# Designing a minibinder for a DUF559 domain-containing protein

The target is a DUF559 domain-containing protein from Pseudomonadota.

Target sequence: MDLKSWIKNNQEKFDSPYELMFVEKVLAFVEDLEIGTVQTQYEFYDLDGKRRFCDFVLQEGNIRIAIEIDGYDKRNTGQGMTHEDFIDWQRRQAALTAKGWHVLRFANRDVRDQPERCQRYIELLLQDQRSKNQHQANIVTQRITAHVKVALTHGVQHDFRTYYQTLDRQAQI

Starting binder sequence: GEIVYLSKKEVINSLIQFVEQILEDNKNGKIKIESLEDLEKAIEIFIDPLKIMKEEGIISLDISEEELEKMKHYVLQ

This is the structural model for those sequences.
Amino acid sequence: MDLKSWIKNNQEKFDSPYELMFVEKVLAFVEDLEIGTVQTQYEFYDLDGKRRFCDFVLQEGNIRIAIEIDGYDKRNTGQGMTHEDFIDWQRRQAALTAKGWHVLRFANRDVRDQPERCQRYIELLLQDQRSKNQHQANIVTQRITAHVKVALTHGVQHDFRTYYQTLDRQAQI
Amino acid sequence: GEIVYLSKKEVINSLIQFVEQILEDNKNGKIKIESLEDLEKAIEIFIDPLKIMKEEGIISLDISEEELEKMKHYVLQ
């Protein structure tokens, strides 16, 4: 799915101009991002059953990133959020984190004025998570390859479960 | 420990790298691959542990068994 098609399918869900701005100024430039992995207005439930919607989630295999675009003073009072807004904001964060999401939060002003900063944090997190997946995959396949080479060299079928279980904990992962 | 995730791309790349290593070892005299059947057997021995580890919940494979069998034959061509 290309970016224009994604926007056409999703922009009616946006609550403010900052979500579209985030897509056009930030997500569009994130290196190696498949836009089809991005969902907007992602439904989740809090402890008390409160229905909530996350602005964006990115799901690439086992990588789960939740992204919130936050306004500081949406009432334009000069005082920012109320105590109840602050508590609600904290509960949203806790709920997402408890469900296993990596949470990134970007202020509306950063999306507008510093989009490359937002982009860089997304890229750093993706790079970190992809590198961890690649490292673990390499360890598993190297162990399998070692097992196969022993079997082929000596003509002996080693029990893979026994071979795997004799490795130390860290090498098994 | 966390379940190790392997994407379809990672499985494909791992299988390609395995075949390249086996062929290099054969060239260097470390193992003997004398036929396409020998190579096919080596590939099956590589794939079987992945299936076992998936069954045991040690890894998560983002590839179906049908796709895995297709790749086994693709790599042999």

All structures and binding effects described here are predictions, presumably reasonable ones, and none has been measured.

## 1. Positions 30, 46 and 50

Changing binder lysine 30 to arginine, phenylalanine 46 to alanine and leucine 50 to alanine gives a far poorer predicted binder than the starting design, the initial baseline. In the binder's second helix, Phe46 lies against target Thr141 and Ile144, and Leu50 also meets Ile144. Loop residue Lys30 only grazes target Thr153. The mutant has no reliable placement, plausibly because the alanines remove hydrophobic bulk, though the edits cannot be separated.

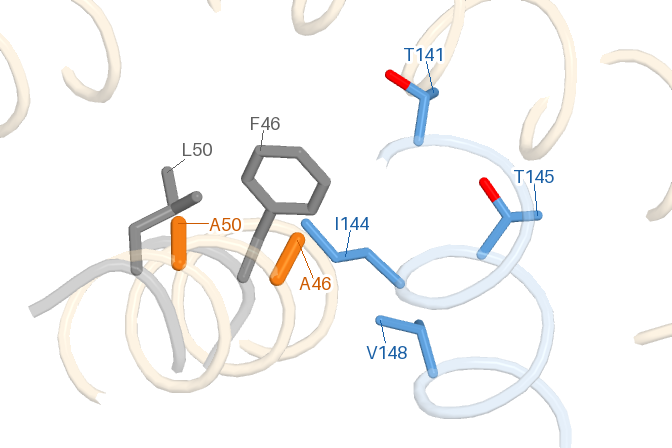
Phenylalanine 46 and leucine 50 to alanine near target Thr141 and Ile144, with old side chains gray, new ones orange and target residues blue. Here and below, any dashes link polar atoms that lie close in one sampled model; the discussion ignores those that don't recur across predictions.

## 2. Positions 5 and 58

With tyrosine 5 to glutamate and isoleucine 58 to leucine, the modelled interaction gets much weaker. Tyr5, on the binder's first strand, rests on target loop residues Gly61 and Asn62, while binder loop residue Ile58 meets target Tyr164. No convincing complex emerges. Exchanging a broad ring for a charge is the more drastic edit, but either could be responsible.

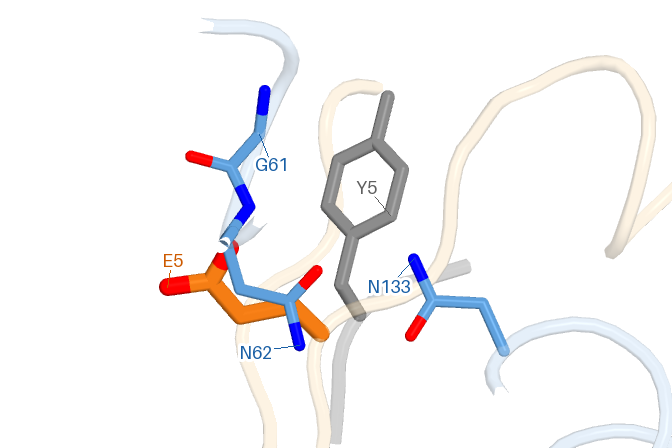
Tyrosine 5 to glutamate beside target Gly61, Asn62 and Asn133.

## 3. Position 49

Proline 49 to glutamine yields a better predicted binder, which becomes the baseline. This second-helix residue keeps its contacts with target Ile144 and Phe160 and now reaches His147 and Tyr164. Glutamine's length and polar tip probably suit this partly polar patch. It also restores the backbone NH that proline lacks, which may steady the helix.

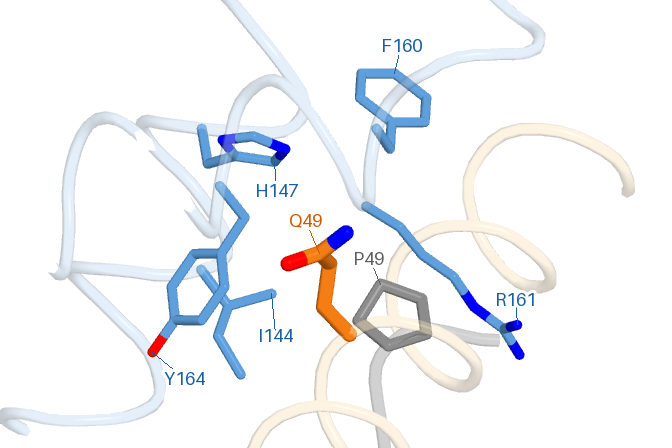
Proline 49 to glutamine among target Ile144, His147, Phe160 and Tyr164.

## 4. Position 50

Leucine 50 to isoleucine leaves predicted binding about the same, so the baseline keeps leucine. Binder Leu50 sits against target Ile144, whereas isoleucine, which branches nearer the backbone, only brushes it. A looser hydrophobic contact seems tolerable here.

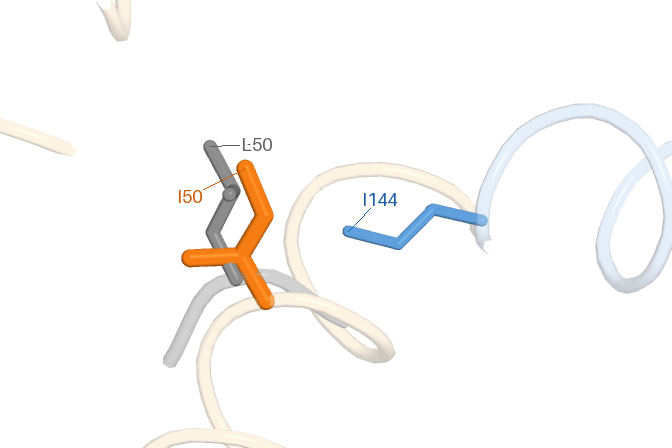
Leucine 50 to isoleucine next to target Ile144.

## 5. Positions 10, 22 and 46

The mutant with glutamate 10 to alanine, isoleucine 22 to aspartate and phenylalanine 46 to tryptophan is predicted to bind more weakly. In the binder's first helix, Ala10 loses the hydrogen bond to the backbone of target Gln134, and Asp22 replaces packing against target Lys149 with a salt bridge. Binder Trp46 retains target Thr141 and Ile144, adds Val148 and hydrogen-bonds to Thr145. The binder also shifts, so these additions may come at the expense of overall fit.

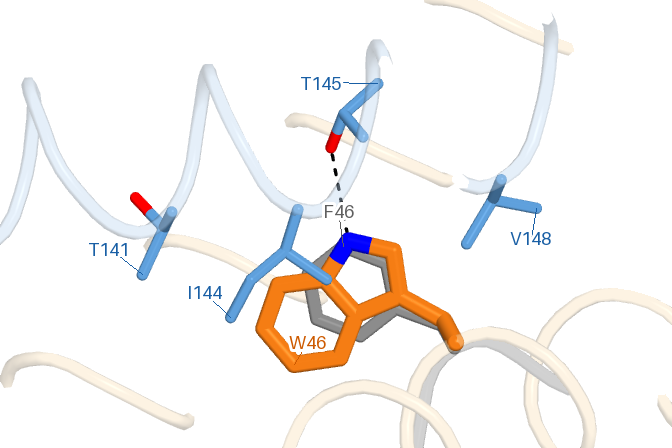
Phenylalanine 46 to tryptophan near target Thr141, Ile144, Thr145 and Val148, with the old binder superimposed on the new pose.

## 6. Positions 46, 52 and 56

Phenylalanine 46 to leucine, isoleucine 52 to leucine and glutamate 56 to arginine make a much poorer predicted binder, with no dependable pose. All lie in the binder's second helix, where Phe46 covers target Thr141 and Ile144, Ile52 meets target Arg161, and Glu56 skims target Gln165. Losing the ring could matter, as could bringing a positive charge near Arg161.

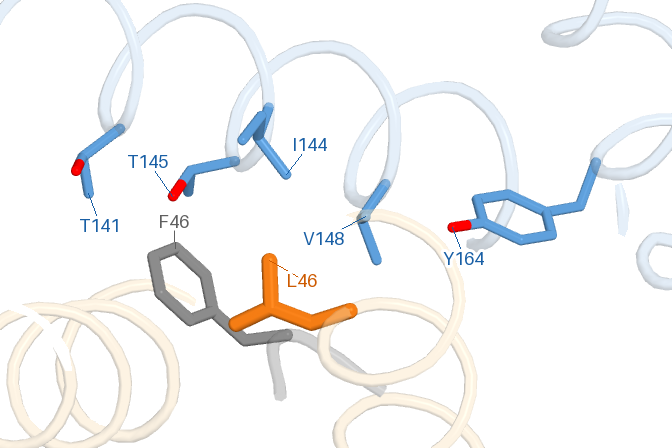
Phenylalanine 46 to leucine near target Thr141, Ile144 and Val148.

## 7. Positions 10 and 45

After glutamate 10 to glutamine and isoleucine 45 to lysine, the modelled interaction gets stronger, and both edits join the baseline. Binder Glu10 touched target Asn133 and Ala137 and hydrogen-bonded to the Gln134 backbone. Gln10, whose amide can both donate and accept, bonds to Asn133 and Gln134. In the binder's second helix, Lys45 keeps target Val148 and trades Phe160 for Leu152, presumably packing through its hydrocarbon stem. Either edit could account for the gain.

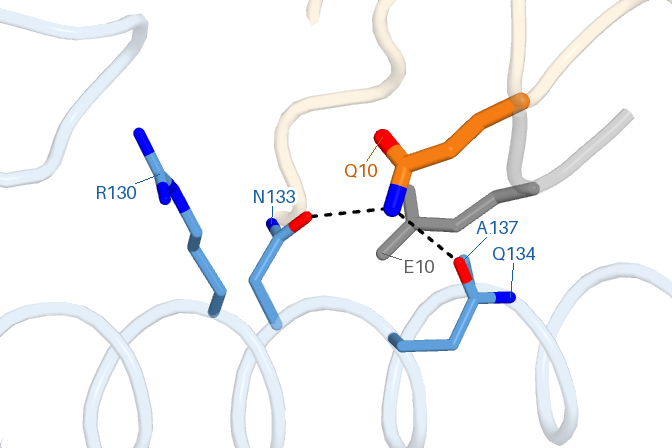
Glutamate 10 to glutamine beside target Asn133, Gln134 and Ala137.

## 8. Positions 10 and 22

Predicted binding is far weaker with glutamine 10 to tyrosine and isoleucine 22 to tyrosine, and the binder finds no credible position. In its first helix, Gln10 supplied hydrogen bonds to target Asn133 and Gln134, while Ile22 lightly touched target Lys149 and Leu152. Rigid rings may disrupt those bonds or crowd the target helix.

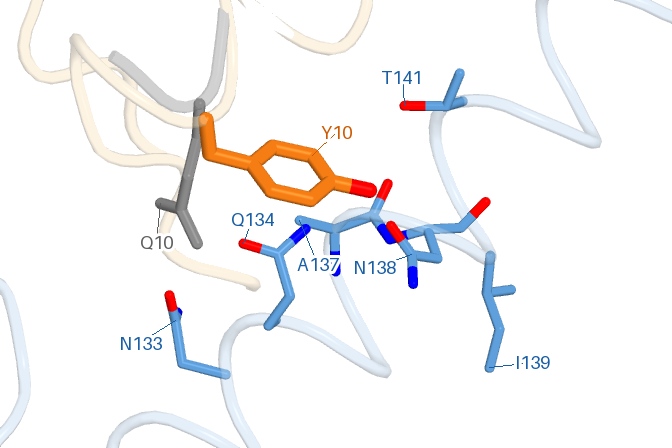
Glutamine 10 to tyrosine near target Asn133, Gln134 and Ala137, with the mutant superimposed on the earlier pose.

## 9. Positions 6 and 21

Leucine 6 to phenylalanine with glutamine 21 to glycine makes little difference to the modelled interaction, and neither edit is kept. On the binder's first strand, Phe6 extends leucine's contact with target Ala137 to Val140. In the first helix, Gly21 gives up packing on target Thr145 but forms a backbone hydrogen bond to target Lys149. Elsewhere, binder Gln10 gains a hydrogen bond to target Asn138, while binder Gln49 loses one to target His147. Gains and losses may cancel.

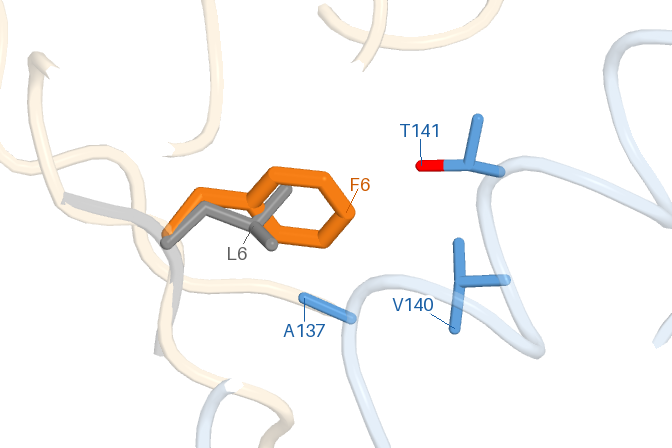
Leucine 6 to phenylalanine near target Ala137 and Val140, with the old binder superimposed on the new pose.

## 10. Positions 25, 45 and 66

Aspartate 25 to glutamate, lysine 45 to isoleucine and glutamate 66 to aspartate produce a poorer predicted binder. First-helix Glu25 preserves the salt bridge to target Lys149, binder Ile45 swaps target Leu152 for Phe160, and position 66, in the third helix, has no lasting target contact. Hydrogen bonds from binder Ser14 to target Thr141 and binder Gln49 to target His147 disappear, suggesting that conservative edits can disturb polar contacts some distance away.

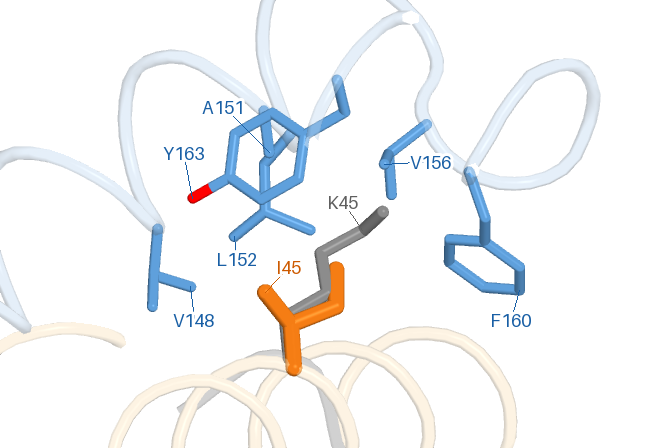
Lysine 45 to isoleucine near target Val148, Leu152 and Phe160, with the old binder superimposed on the new pose.

## 11. Positions 3, 6 and 13

With isoleucine 3 to proline, leucine 6 to phenylalanine and asparagine 13 to glutamine, the binder is predicted to bind more tightly, and this mutant becomes the baseline. Binder Pro3 keeps the backbone hydrogen bond to target Asn62 and may stiffen its own loop. Binder Phe6 again spans target Ala137 and Val140, small nonpolar residues that leave room for a ring. First-helix Gln13 just reaches target Gln134, where asparagine had no steady contact. The added packing is a plausible contributor, but Phe6 brought no net gain alongside Gly21 and is not tested alone.

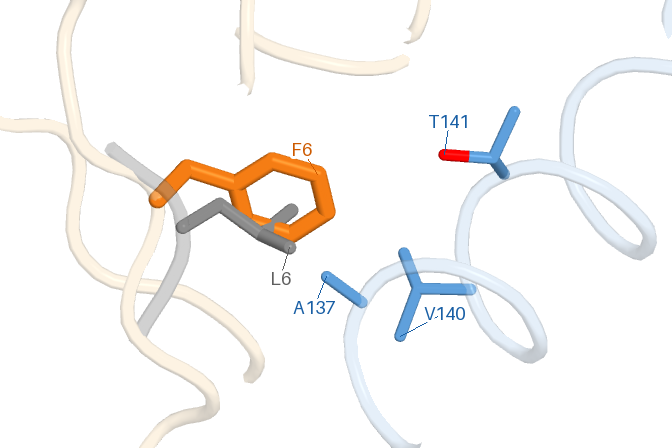
Leucine 6 to phenylalanine beside target Ala137, Val140 and Thr141.

## 12. Positions 30 and 49

The modelled interaction weakens with lysine 30 to leucine and glutamine 49 to aspartate. Binder residue 30 still only grazes target Thr153. Binder Asp49 keeps target Ile144, adds Phe160 and hydrogen-bonds to His147, so the contacts do not explain the decline. Holding a charge against nonpolar residues may be costly, though Leu30 could also contribute.

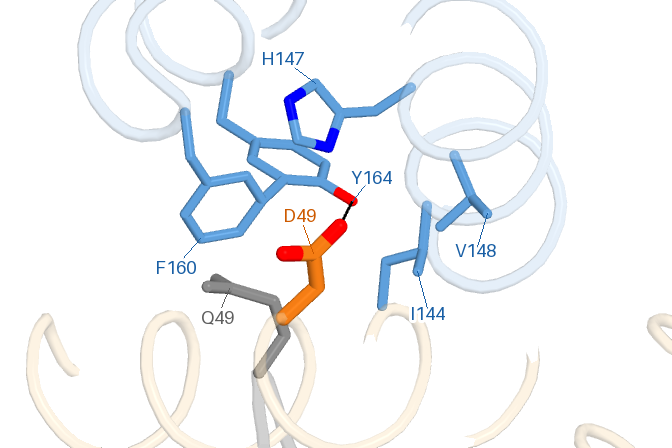
Glutamine 49 to aspartate among target Ile144, His147 and Phe160.

## 13. Positions 14, 28 and 45

Serine 14 to alanine, asparagine 28 to lysine and lysine 45 to leucine leave predicted binding essentially unchanged, and the baseline stands. In the binder's first helix, Ala14 still touches target Thr141 but cannot make serine's hydrogen bond, and position 28 remains uninvolved. Binder Leu45 retains target Val148 and Leu152 and adds Phe160. That packing may offset the lost bond, and it suggests position 45 need not be charged.

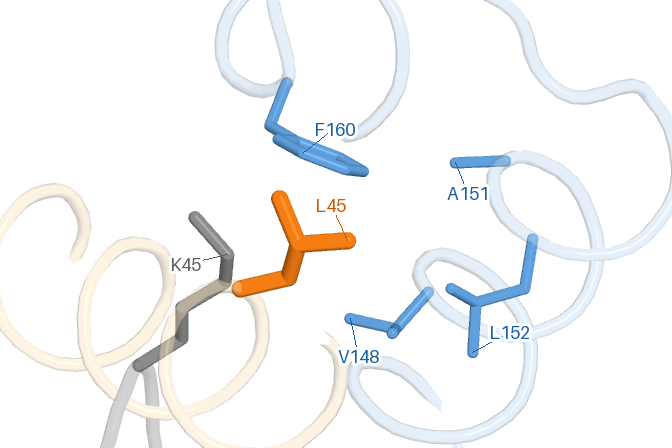
Lysine 45 to leucine near target Val148, Leu152 and Phe160.

## 14. Position 73

Histidine 73 to phenylalanine gives neither a better nor a poorer predicted binder and is not adopted. Neither side chain engages the target from this site in the binder's third helix. A new contact between binder Ile31 and target Thr153 brings no evident benefit.

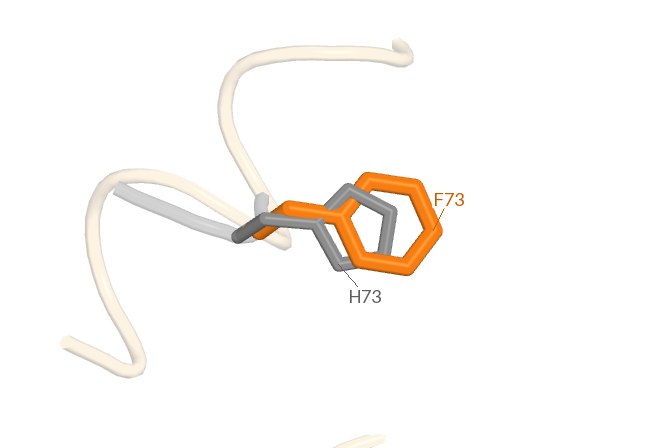
Histidine 73 to phenylalanine, with no target residue near enough to draw.

## 15. Positions 19 and 21

Valine 19 to lysine plus glutamine 21 to glycine is predicted to bind more weakly. Both lie in the binder's first helix. Gln21 rested on target Thr145 and Lys149, whereas glycine only brushes Lys149. Position 19 makes no sustained target contact either way. Lost packing or a less stable helix could be the cause, but Gly21 was tolerated alongside the edit to Phe6, so Lys19 may matter too.

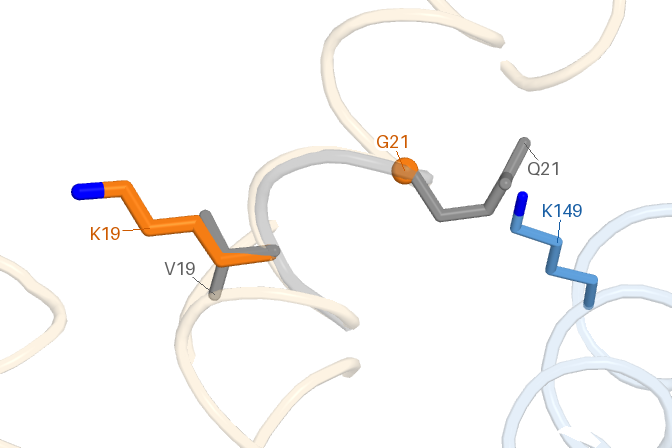
Valine 19 to lysine and glutamine 21 to glycine near target Lys149, with the old binder superimposed on the new pose.

## 16. Positions 6, 42 and 46

Phenylalanine 6 to asparagine, alanine 42 to valine and phenylalanine 46 to methionine make the modelled interaction far weaker, leaving no trustworthy pose. Binder Phe6 covered target Ala137 and Val140, while second-helix Ala42 and Phe46 met target Leu152 and Ile144, respectively. Removing both rings probably strips hydrophobic support, and valine may crowd Leu152.

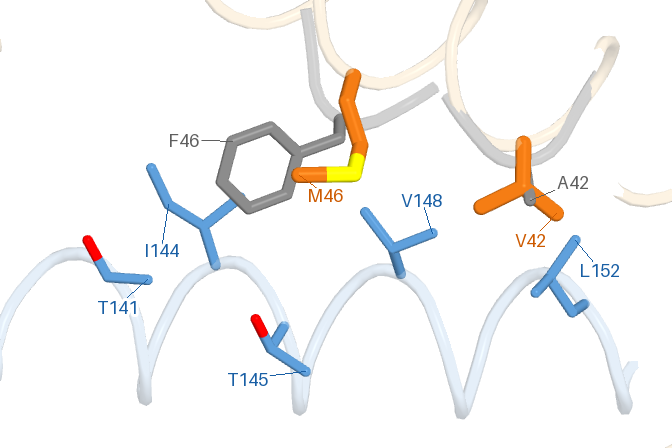
Alanine 42 to valine and phenylalanine 46 to methionine near target Ile144 and Leu152, with the mutant superimposed on the earlier pose.

## 17. Position 46

Phenylalanine 46 to serine alone gives a far poorer predicted binder. Where the binder's ring pressed against target Ile144, the small polar serine only skims Ile144 and Val148. New contacts from binder Tyr5 to target Asn133 and binder Gln17 to target Thr141 do not compensate. This isolates the importance of Phe46, which probably serves as a hydrophobic anchor.

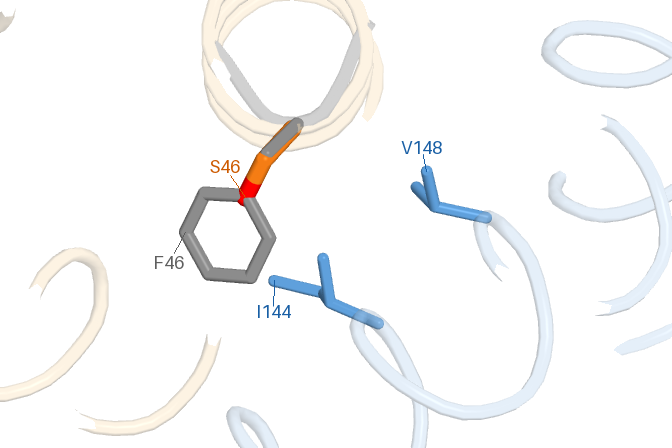
Phenylalanine 46 to serine near target Ile144 and Val148, with the old binder superimposed on the new pose.

## 18. Positions 13, 18 and 59

Glutamine 13 to threonine, phenylalanine 18 to alanine and isoleucine 59 to leucine weaken predicted binding. In the binder's first helix, Thr13 loses a faint contact with target Gln134, and Ala18 keeps target Thr145 but loses Val148. Second-strand Leu59 still meets target Val140. Backbone hydrogen bonds from binder Pro3 and Tyr5 to target Asn62 and Asn133 also vanish. The missing ring is a likely, though unproven, cause.

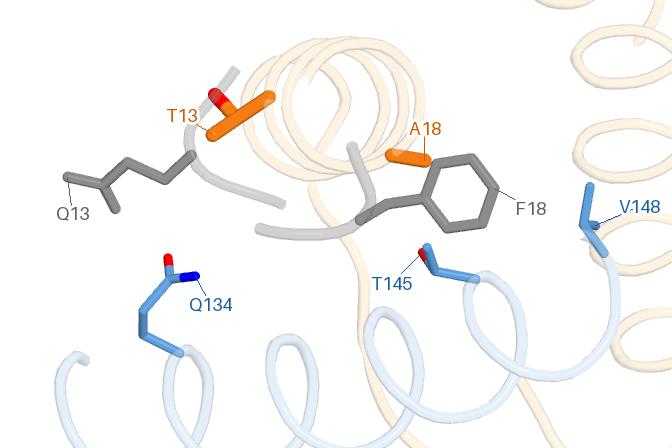
Glutamine 13 to threonine and phenylalanine 18 to alanine near target Gln134, Thr145 and Val148.

## The overall best design

Mutant 11 is the best design, a far better predicted binder than the start, with a confidently modelled interface. It carries Pro3, Phe6, Gln10, Gln13, Lys45 and Gln49.

Final binder sequence: GEPVYFSKKQVIQSLIQFVEQILEDNKNGKIKIESLEDLEKAIEKFIDQLKIMKEEGIISLDISEEELEKMKHYVLQ

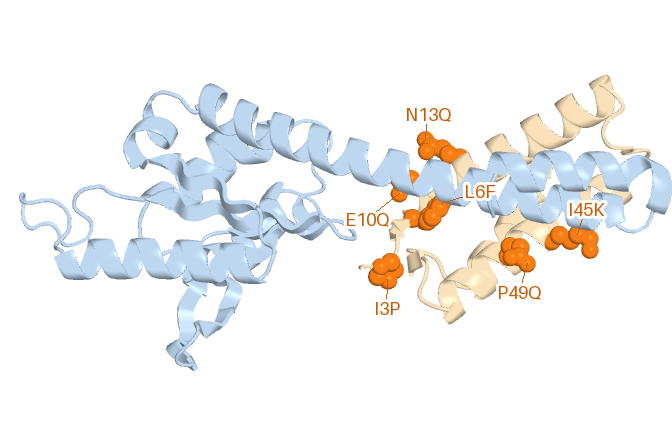
The final complex, with the target pale blue, the binder pale orange and side chains that differ from the start as orange spheres.

## What this target wants

The predictions favor hydrophobic coverage of the target helix along Ala137, Val140, Ile144, Val148 and Leu152. Binder Phe46 against target Ile144 has the firmest support, since serine alone is very damaging and every mutant that replaces it fares worse. Phe6, Phe18, Leu50, Met53 and Ile59 extend this binder surface. Positions 42 and 45 cover target Leu152, with lysine or leucine apparently workable at 45.

Around that core, the predictions favor neutral polar side chains: binder Gln49 beside target His147, the only gain traced to a single edit, and binder Gln10 bonding to target Asn133 and Gln134. The best design also pairs binder Asp25 with target Lys149 and holds the backbone of binder Pro3 and Tyr5 against target Asn62 and Asn133.

Above all, the predictions argue against shrinking binder Phe46. On evidence from combined edits only, they also discourage removing the binder's rings at 5, 6 and 18, placing tyrosine at 10 and 22, and putting aspartate at 49. Extra contacts alone do not ensure stronger predicted binding.